# A nanobody against a Lachnospiraceae acyl-CoA thioesterase

An arginine sits on one of the strands of this site, offering a charged tip, a long aliphatic stem and an accessible backbone. It belongs to an acyl-CoA thioesterase from Lachnospiraceae, the target of the nanobody described here. All structures and effects on binding were computed, and none was measured.

Target sequence: MTKEEIKARVESNGFAKHIGIEILEADQGHAAGRIVLAPIHGNPIGSIHGGCIFTLVDTIAGTAFVSTGKSCTTLSSNIDFLNAAIKSKVLTARAEPVRIGNHIAVFDVRVTDERNVLIARASVTFYVLNSK

Starting nanobody: QVQLQESGGGLVQAGGSLRLSCAASGNIFNIYKYGWYRQAPGKEREFVAGIFSDGVTVYADSVKGRFTISRDNAKNTVYLQMNSLKPEDTAVYYCAVEKPKRGRLTDVEPYWGQGTQVTVSS

Folding the sequences together gives this model.
């Protein structure tokens, strides 16, 4: 995807834009994205809200799929929160295809912070909307 | 295929300043992130500061406000300006870069320098 296409995708996704998700790269079923963390992302105990991490995961996995030229909706996802992001400043999500079928696609996503600590790992399954 | 050369380390009194440099050479196209790490005797290597290809910077809490990371793209060099140095800043400082493996940010590979000693005397 070009920089113009990436910008348009972020601007068309009001929730991702609101929490500050940046798409760094998306091509051929791969995507990388980032959040620079701010107080709005935290929960009352100072950790990063799990829903924020999941939104990053879902957005970047969806972007990876769309980079293949198809459209999708999230069918299911599983996420493991492997380390607390209490002192993290930047989260980076990296999505890679496991399988892209005609009706179902599966992506693996890893989330690391600026220290290269693995914060979360996820599997995201999409239903293909324009399969023909 | 990326070589990193740190310089600028040395002995300095508490409250003093040093500027570390890290020159990157070899296959340096598309470096995604430069980072500084440090390792004190008997401790694990820890993150100090990072700068991404788009200029975003990040700092460990222990150095925030005292250290500044910067980059000179023309020289393929990253700097760490260290001010208000404390004895606990004594460590070997390592430069590291992350570079896409097979041209994708989804698969990055780190490269490390040899390190430069910083010693802060009281």
């Amino acid at each position: 995807m070009t920089k113009e296409e990436i910008k348009a995708r972020v601007e068309s996704n009001g929730f991702a834009k609101h929490i500050g998700i940046e798409i760094l790269e998306a091509d051929q079923g791969h995507a990388a994205g980032r959040i620079v963390l701010a107080p709005i992302h935290g929960n009352p105990i100072g950790s990063i809200h799990g829903g924020c991490i999941f939104t990053l995961v879902d957005t970047i996995a969806g972007t990876a799929f769309v980079s293949t030229g198809k459209s999708c909706t999230t069918l299911s996802s599983n996420i493991d929160f492997l380390n607390a992001a209490i002192k993290s400043k930047v989260l980076t999500a990296r999505a890679e295809p496991v399988r892209i079928g005609n009706h179902i696609a599966v992506f693996d996503v890893r989330v690391t912070d600026e220290r290269n600590v693995l914060i979360a790992r996820a599997s995201v399954t999409f239903y293909v909307l324009n399969s023909k | 295929q990326v070589q990193l050369q740190e310089s600028g380390g040395g002995l300095v009194q508490a409250g003093g300043s040093l500027r570390l440099s890290c020159a990157a050479s070899g296959n340096i196209f598309n470096i995604y992130k430069y980072g500084w790490y440090r390792q004190a005797p008997g401790k694990e290597r820890e993150f100090v500061a990072g700068i991404f290809s788009d200029g975003v910077t990040v700092y460990a809490d222990s150095v925030k406000g005292r250290f500044t990371i910067s980059r000179d793209n023309a020289k393929n060099t990253v700097y760490l300006q260290m001010n208000s140095l404390k004895p606990e800043d004594t460590a070997v400082y390592y430069c590291a870069v992350e570079k896409p493996k097979r041209g994708r940010l989804t698969d990055v590979e780190p490269y490390w320098g040899q390190g430069t000693q910083v010693t802060v005397s009281s």

Numbering runs sequentially along each chain, without an antibody scheme. That arginine is the target's Arg94. In the starting model, the binder's CDR3 lay against it and the neighbouring strands, CDR2 faced the target's Arg34 and Val90, and CDR1 and framework residues met the target loop from Glu114 to Asn116. Each mutant was compared with its parent, the best design up to that point. Mutations always refer to the binder.

## Phe52 to Tyr

Phe52, in CDR2, packed against the target's Val90. Following its mutation to Tyr, the complex was predicted to be about equally stable, and the parent was kept. Tyr52 made the same contact, suggesting that the ring mattered and the hydroxyl added little.

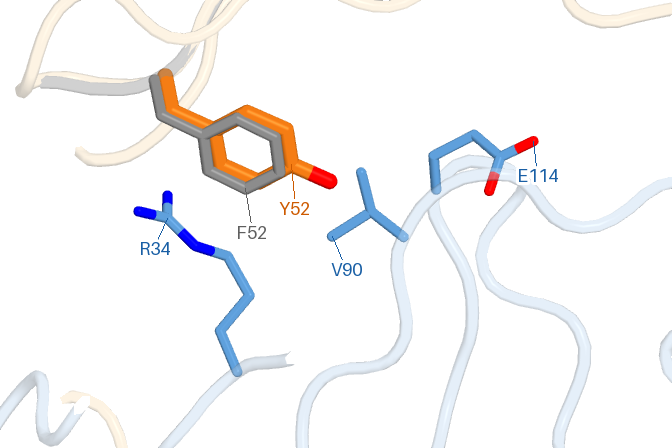
Phe52 to Tyr beside Arg34, Val90 and Glu114, with the old side chain gray, the new one orange and target residues blue. Here and below, any dashes link polar atoms that lie close in one sampled model; the discussion ignores those that don't recur across predictions.

## Val56 to Ile, Leu105 to Pro

Val56, in CDR2, only grazed the target's Arg34 and Val36. Leu105, in CDR3, packed on the target's Leu24 and Glu25, with backbone hydrogen bonds to Glu25 and Arg94. In predicted binding, the mutant was far inferior to the parent, and no reliable pose emerged. Proline lacks an amide hydrogen and may have disrupted that backbone pairing, though Ile56 was not tested separately.

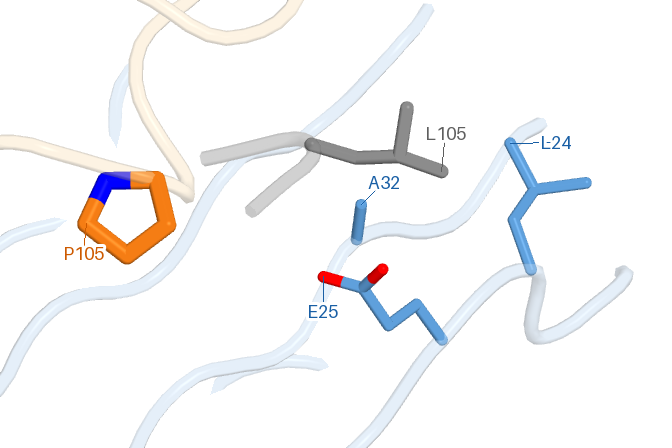
Leu105 to Pro, shown with the target's Leu24, Glu25 and Ala32.

## Phe29 to Ser, Val56 to Leu, Glu98 to Gln, Thr106 to Ala

Phe29, in CDR1, had no steady target contact, and Val56 hardly any. In CDR3, Glu98 hydrogen-bonded to the target's Asn116, while Thr106 rested on the target's His30, Ala31, Arg94 and Glu96. Together the mutations greatly weakened predicted binding. The binder could not be placed with confidence, and no single mutation could be blamed.

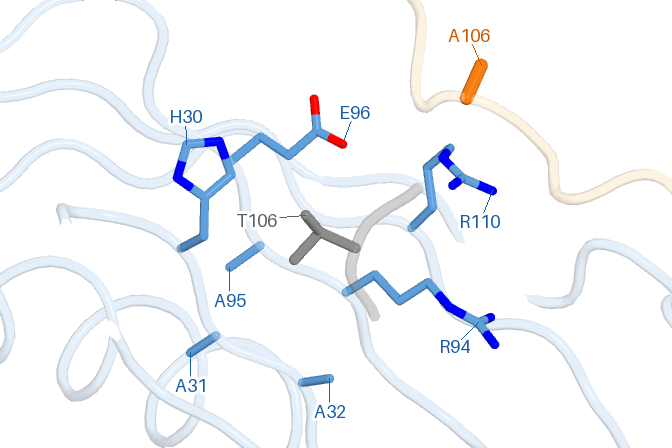
Thr106 to Ala, shown with the target's His30, Ala31, Arg94 and Glu96.

## Val56 to Pro, Arg104 to Asn

Val56 sat at the edge of the interface, while Arg104, in CDR3, packed on the target's His30 and hydrogen-bonded to the backbone of its Asp27. What followed from these mutations was a severe predicted impairment, with no dependable pose. Asparagine may have been too short to reach, or proline may have distorted CDR2.

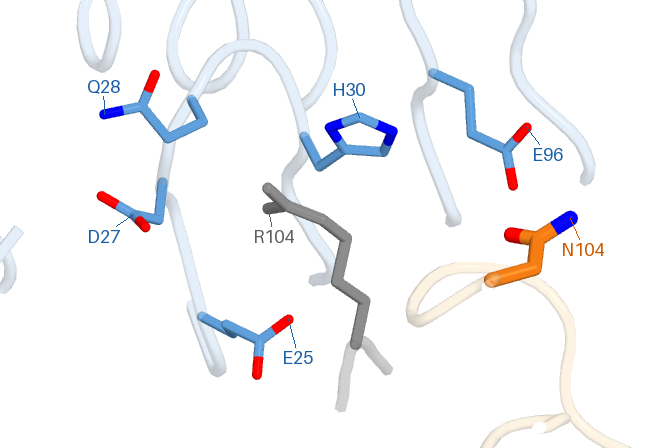
Arg104 to Asn, shown with the target's Asp27, Gln28 and His30.

## Glu98 to Gln

This mutation removed the charge from the hydrogen-bond partner of the target's Asn116. The modelled complex was far less stable and had no well-defined arrangement. Glutamine can also form hydrogen bonds, so the contacts did not explain so large an effect.

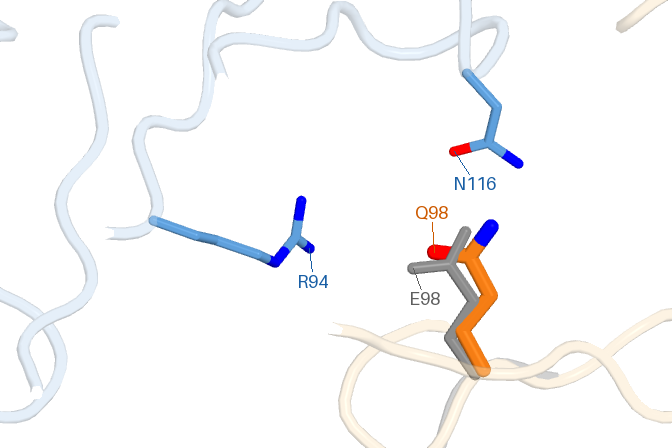
Glu98 to Gln, shown with the target's Arg94 and Asn116.

## Val56 to Leu, Glu98 to Gln, Leu105 to Phe, Pro110 to Glu

Val56 brushed the target's Arg34, Glu98 bonded to its Asn116, and Leu105 lay on its Leu24 and Glu25. Pro110, in CDR3, had no steady partner. The mutant was predicted to be a superior binder, and it became the parent with all four mutations.

The pose shifted. Phe105 packed among the target's Glu25, His30, Ala31, Ala32, Arg94, Ala95 and Glu96, with backbone hydrogen bonds to Arg94 and Glu96. The binder's Thr106 also gained hydrogen bonds to Glu96. Leu56 reached the target's Arg34, and Gln98 and Glu110 both packed on its Asn116. The binder's Tyr32 left Leu24, its Arg104 let go of Asp27, and its Asp54 moved away from the like-charged Glu22.

The broad seating of the phenyl ring was an attractive explanation, but no mutant isolated it. Gln98, so costly alone, was evidently tolerated in this setting.

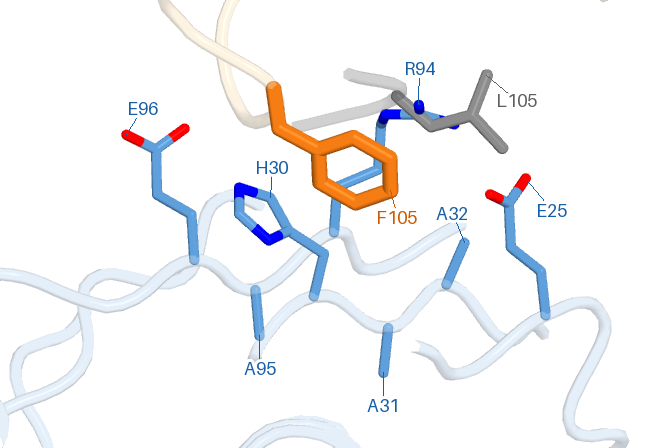
Leu105 to Phe, shown with the target's Glu25, His30, Ala32, Arg94 and Glu96.

## Val58 to Gln, Phe105 to Trp

Val58, in CDR2, packed on the target's Lys89, Val90 and Glu114, and Phe105 lay between the strands bearing His30 and Arg94. The mutations were predicted to weaken binding sharply, leaving no credible pose. The indole may have been too bulky, or glutamine too polar to cover Val90.

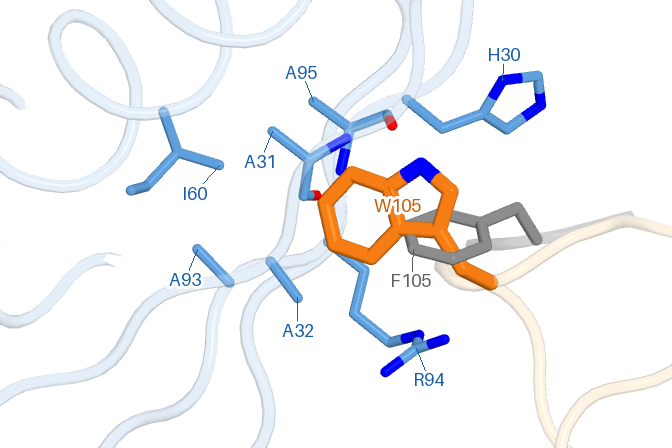
Phe105 to Trp, shown with the target's His30, Ala31, Ala32, Arg94 and Ala95.

## Lys33 to Thr, Arg104 to Lys, Phe105 to Trp, Glu110 to Asn

Lys33, in CDR1, hydrogen-bonded to the target backbone at Asp113 and Glu114. Arg104 now formed salt bridges with the target's Glu96 and Asp108, close to its Arg110. Phe105 sat between the strands, and Glu110 touched the target's Asn116. A large predicted impairment followed, and the pose became uncertain. Trp105 was again a suspect, but any of its companions could have contributed.

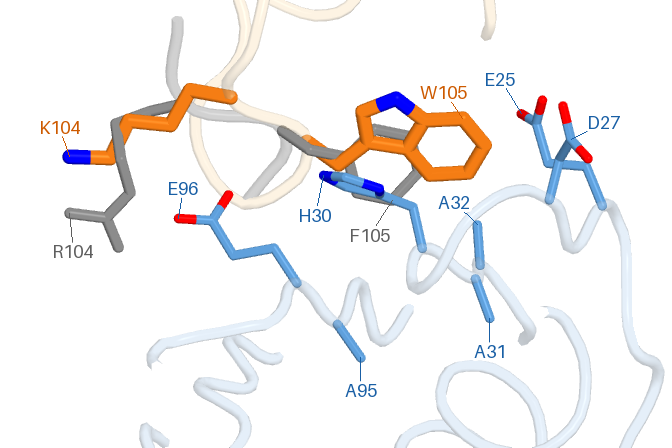
Phe105 to Trp and Arg104 to Lys, shown with the target's Glu25, Asp27, His30 and Glu96.

## Leu56 to Glu

Leu56 packed against the target's Arg34. With Glu in its place, the complex was predicted to be much less stable, and no convincing pose was found. A salt bridge might have seemed likely, but the position probably suited nonpolar packing on the arginine's stem, and the binder's Asp54 already paired with the charge.

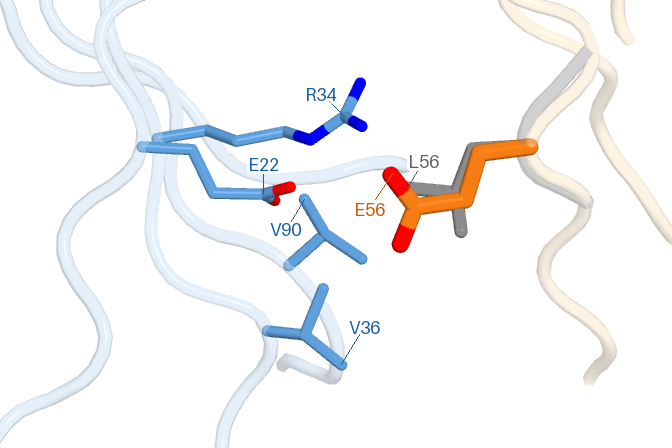
Leu56 to Glu, shown with the target's Glu22, Arg34, Val36 and Val90.

## Leu56 to Glu, Phe105 to Trp

These mutations changed both the contact with the target's Arg34 and the ring beside its Arg94. The mutant was a far inferior binder in the prediction and lacked a reliable pose. Glu56 had done as much alone, so this said little about tryptophan.

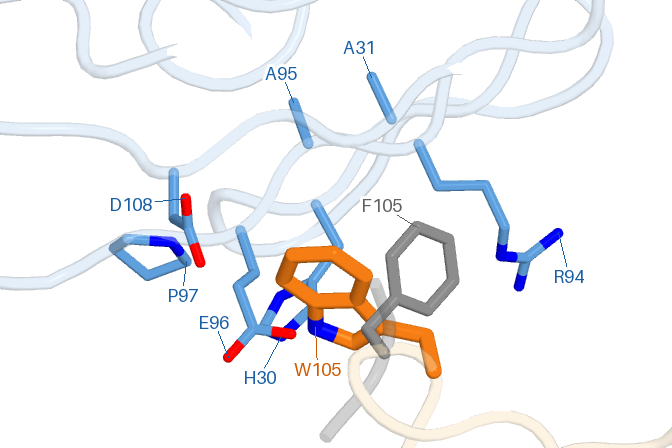
Phe105 to Trp, shown with the target's His30, Ala31, Arg94 and Glu96.

## Val58 to Arg, Phe105 to Gln

Val58 covered the target's Val90 beside Lys89, and Phe105 spanned its His30 and Arg94 strands. The pair greatly weakened computed binding, with no trustworthy placement. Arginine may have been repelled by Lys89, and glutamine would lack the ring's flat nonpolar face, but the effects could not be separated.

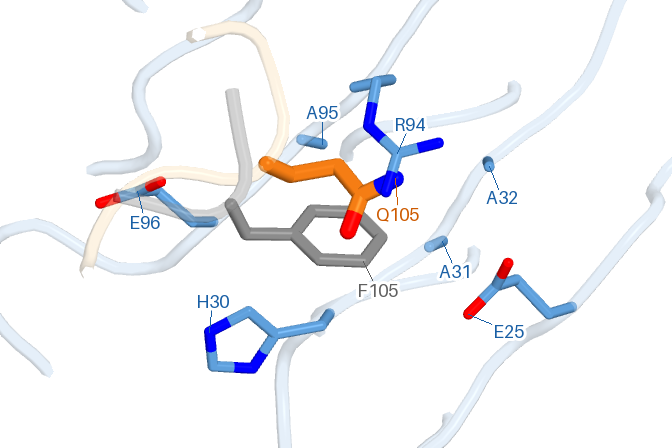
Phe105 to Gln, shown with the target's Glu25, His30, Ala32 and Arg94.

## Phe52 to Asn, Asp54 to Gly, Tyr59 to Asn, Asp107 to Asn

In CDR2, Phe52 packed on the target's Val90, Asp54 paired with its Arg34, and Tyr59 skimmed its Lys89. Asp107, in CDR3, formed a salt bridge with the target's Arg110. The predicted result was a severe impairment without a settled pose. Removing charge pairs and aromatic packing at once was plausibly too much.

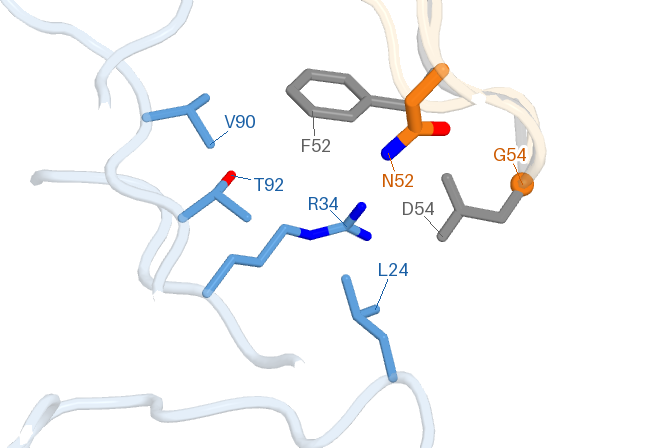
Phe52 to Asn and Asp54 to Gly, shown with the target's Leu24, Arg34, Val90 and Thr92.

## Thr106 to Tyr

Thr106 packed on the target's Arg94, Ala95, Glu96 and Arg110, and hydrogen-bonded to Glu96 through both backbone and side chain. Following the mutation, the modelled complex was far less stable and its geometry unresolved. A large ring probably did not fit where the loop ran so close to the target strand.

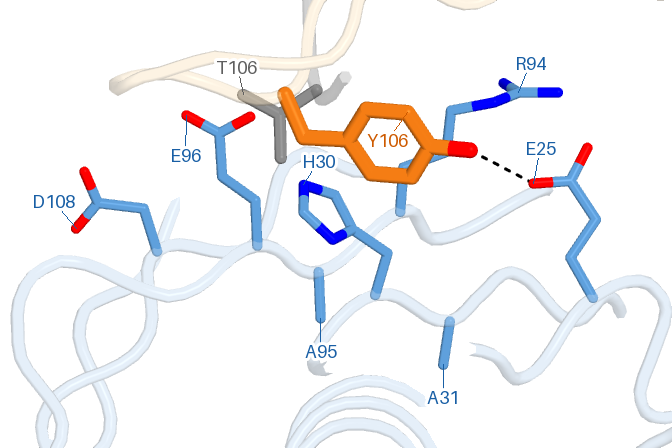
Thr106 to Tyr, shown with the target's Arg94, Ala95, Glu96 and Asp108.

## Lys33 to Leu

Lys33 donated hydrogen bonds to the target backbone at Asp113 and Glu114. Leucine presumably made the binder superior, going by the prediction, and was carried forward.

Leu33 packed on the target's Glu114, whose backbone now hydrogen-bonded to the binder's framework Tyr37. The binder's Tyr32 settled on the target's Thr92 and Arg94. In exchange, Val58 lost contact with Glu114, and Phe105 lost its backbone bond to Arg94. Burying leucine likely cost less than stripping water from a lysine, and may have let its neighbours seat better.

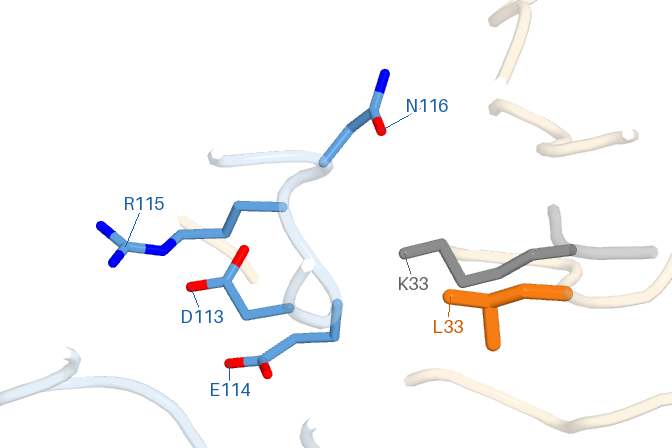
Lys33 to Leu, shown with the target's Asp113, Glu114, Arg115 and Asn116.

## Phe52 to Tyr, Thr106 to Ala

Phe52 still lay on the target's Val90. Thr106 packed on its Arg94, Ala95, Glu96 and Arg110, with a backbone hydrogen bond to Glu96. The mutations left predicted binding about as it was, so the parent stayed. Tyr52 held Val90, Ala106 kept the backbone bond and the packing on Arg94 and Glu96, and Phe105 regained its bond to Arg94. Position 106 seemed to need its backbone and a small side chain more than a hydroxyl.

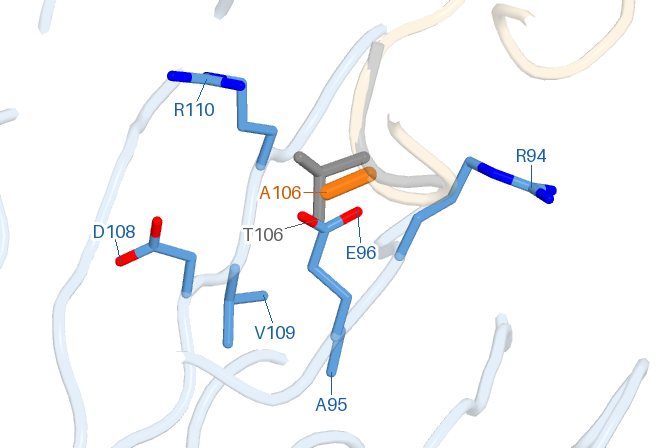
Thr106 to Ala, shown with the target's Arg94, Ala95, Glu96 and Arg110.

## Tyr59 to Arg, Arg104 to His

Tyr59 made only glancing contact with the target's Lys89, and Arg104 now sat near the like-charged target Arg110. A large impairment of predicted binding followed. Arg59 just reached Lys89, and His104 just reached the target's Glu96. A new positive charge near Lys89 may have hurt, but such slight contacts hardly accounted for the loss.

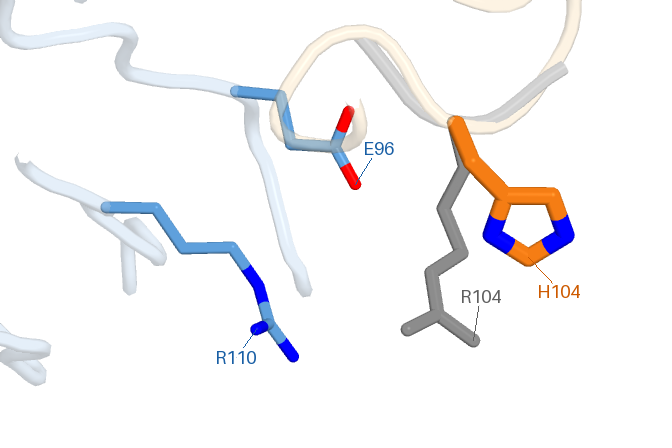
Arg104 to His, shown with the target's Glu96 and Arg110.

## Phe52 to Gln

Phe52 provided the ring over the target's Val90. With glutamine there, the complex was predicted to be far less stable, and the binder found no clear pose. Since tyrosine had been tolerated, the likely cause was the loss of aromatic packing on this nonpolar spot.

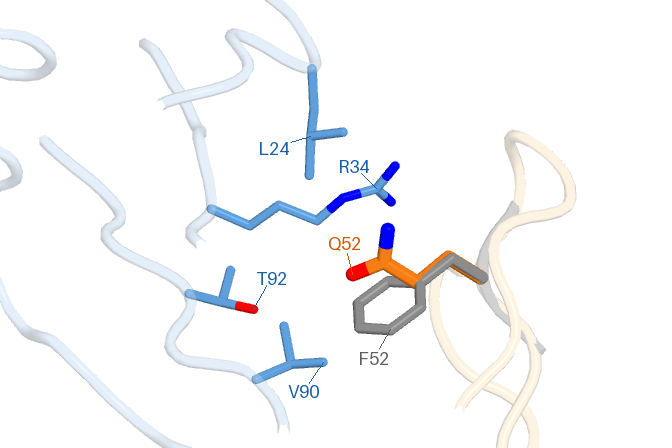
Phe52 to Gln, shown with the target's Leu24, Arg34, Val90 and Thr92.

## Phe52 to Tyr, Val108 to Leu

Phe52 packed on the target's Val90, and Val108, in CDR3, on its Asn116. In predicted binding the mutant was superior to the parent, and both mutations were kept.

Tyr52 stayed on Val90, while Leu108 reached the target's Arg94 and made a backbone hydrogen bond to Asn116. The binder's Tyr32 and Thr106 came off Arg94, Tyr32 now packing on the target's Leu24 and hydrogen-bonding to Thr92. Phe105 recovered its backbone bond to Arg94. Tyr52 had appeared neutral before, so leucine's longer reach was the likelier cause, although it was never tested alone.

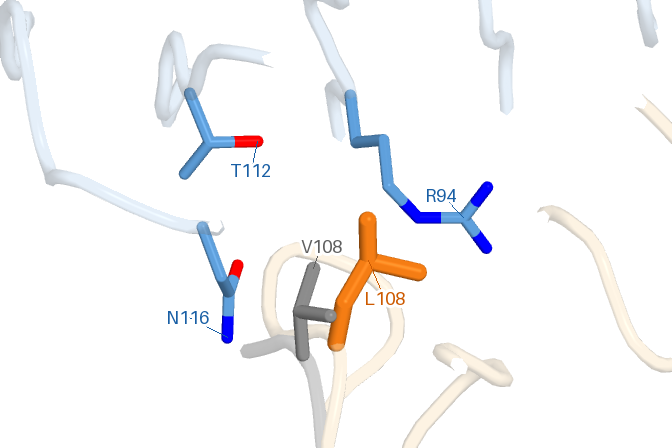
Val108 to Leu, shown with the target's Arg94, Thr112 and Asn116.

## The resulting design

This mutant was the best overall, predicted to bind far better than the starting nanobody and with a confidently modelled interface. It carried Lys33 to Leu, Phe52 to Tyr, Val56 to Leu, Glu98 to Gln, Leu105 to Phe, Val108 to Leu and Pro110 to Glu.

Final sequence: QVQLQESGGGLVQAGGSLRLSCAASGNIFNIYLYGWYRQAPGKEREFVAGIYSDGLTVYADSVKGRFTISRDNAKNTVYLQMNSLKPEDTAVYYCAVQKPKRGRFTDLEEYWGQGTQVTVSS

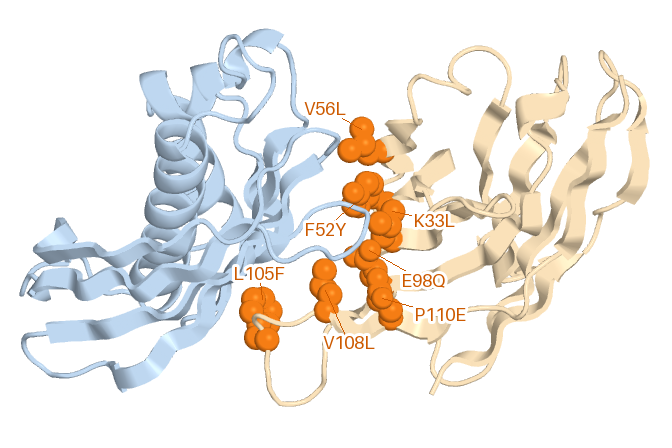
The whole final complex, with the target pale blue, the binder pale orange and side chains that differ from the start as orange spheres.

## What this target wants from a binder

The predictions favored a CDR3 laid against the target strand from Arg94 to Glu96 and held by backbone hydrogen bonds. That meant phenylalanine at binder position 105, a small residue at 106 and leucine at 108, over the target's Arg94. At the target's Glu114 to Asn116 loop they favored Leu33, supported by the framework's Tyr37 and Phe47, with Gln98 and Glu110 accepted as part of a combined change.

In CDR2 they favored Phe or Tyr at 52 and valine at 58 over the target's Val90, and leucine at 56 against its Arg34 and Val36. The binder's Asp54, Asp61 and Asp107 supplied salt bridges to the target's Arg34, Lys89 and Arg110, respectively.

The clearest things to avoid, by prediction, were glutamine at 52, glutamate at 56, tyrosine at 106, and Gln98 alone in the starting design. Replacing Val58 or Arg104, or putting Pro, Gln or Trp at 105, also fared badly, but only ever alongside other mutations. Although the site is rich in charged residues, the models often favored covering their stems with nonpolar side chains of the right size.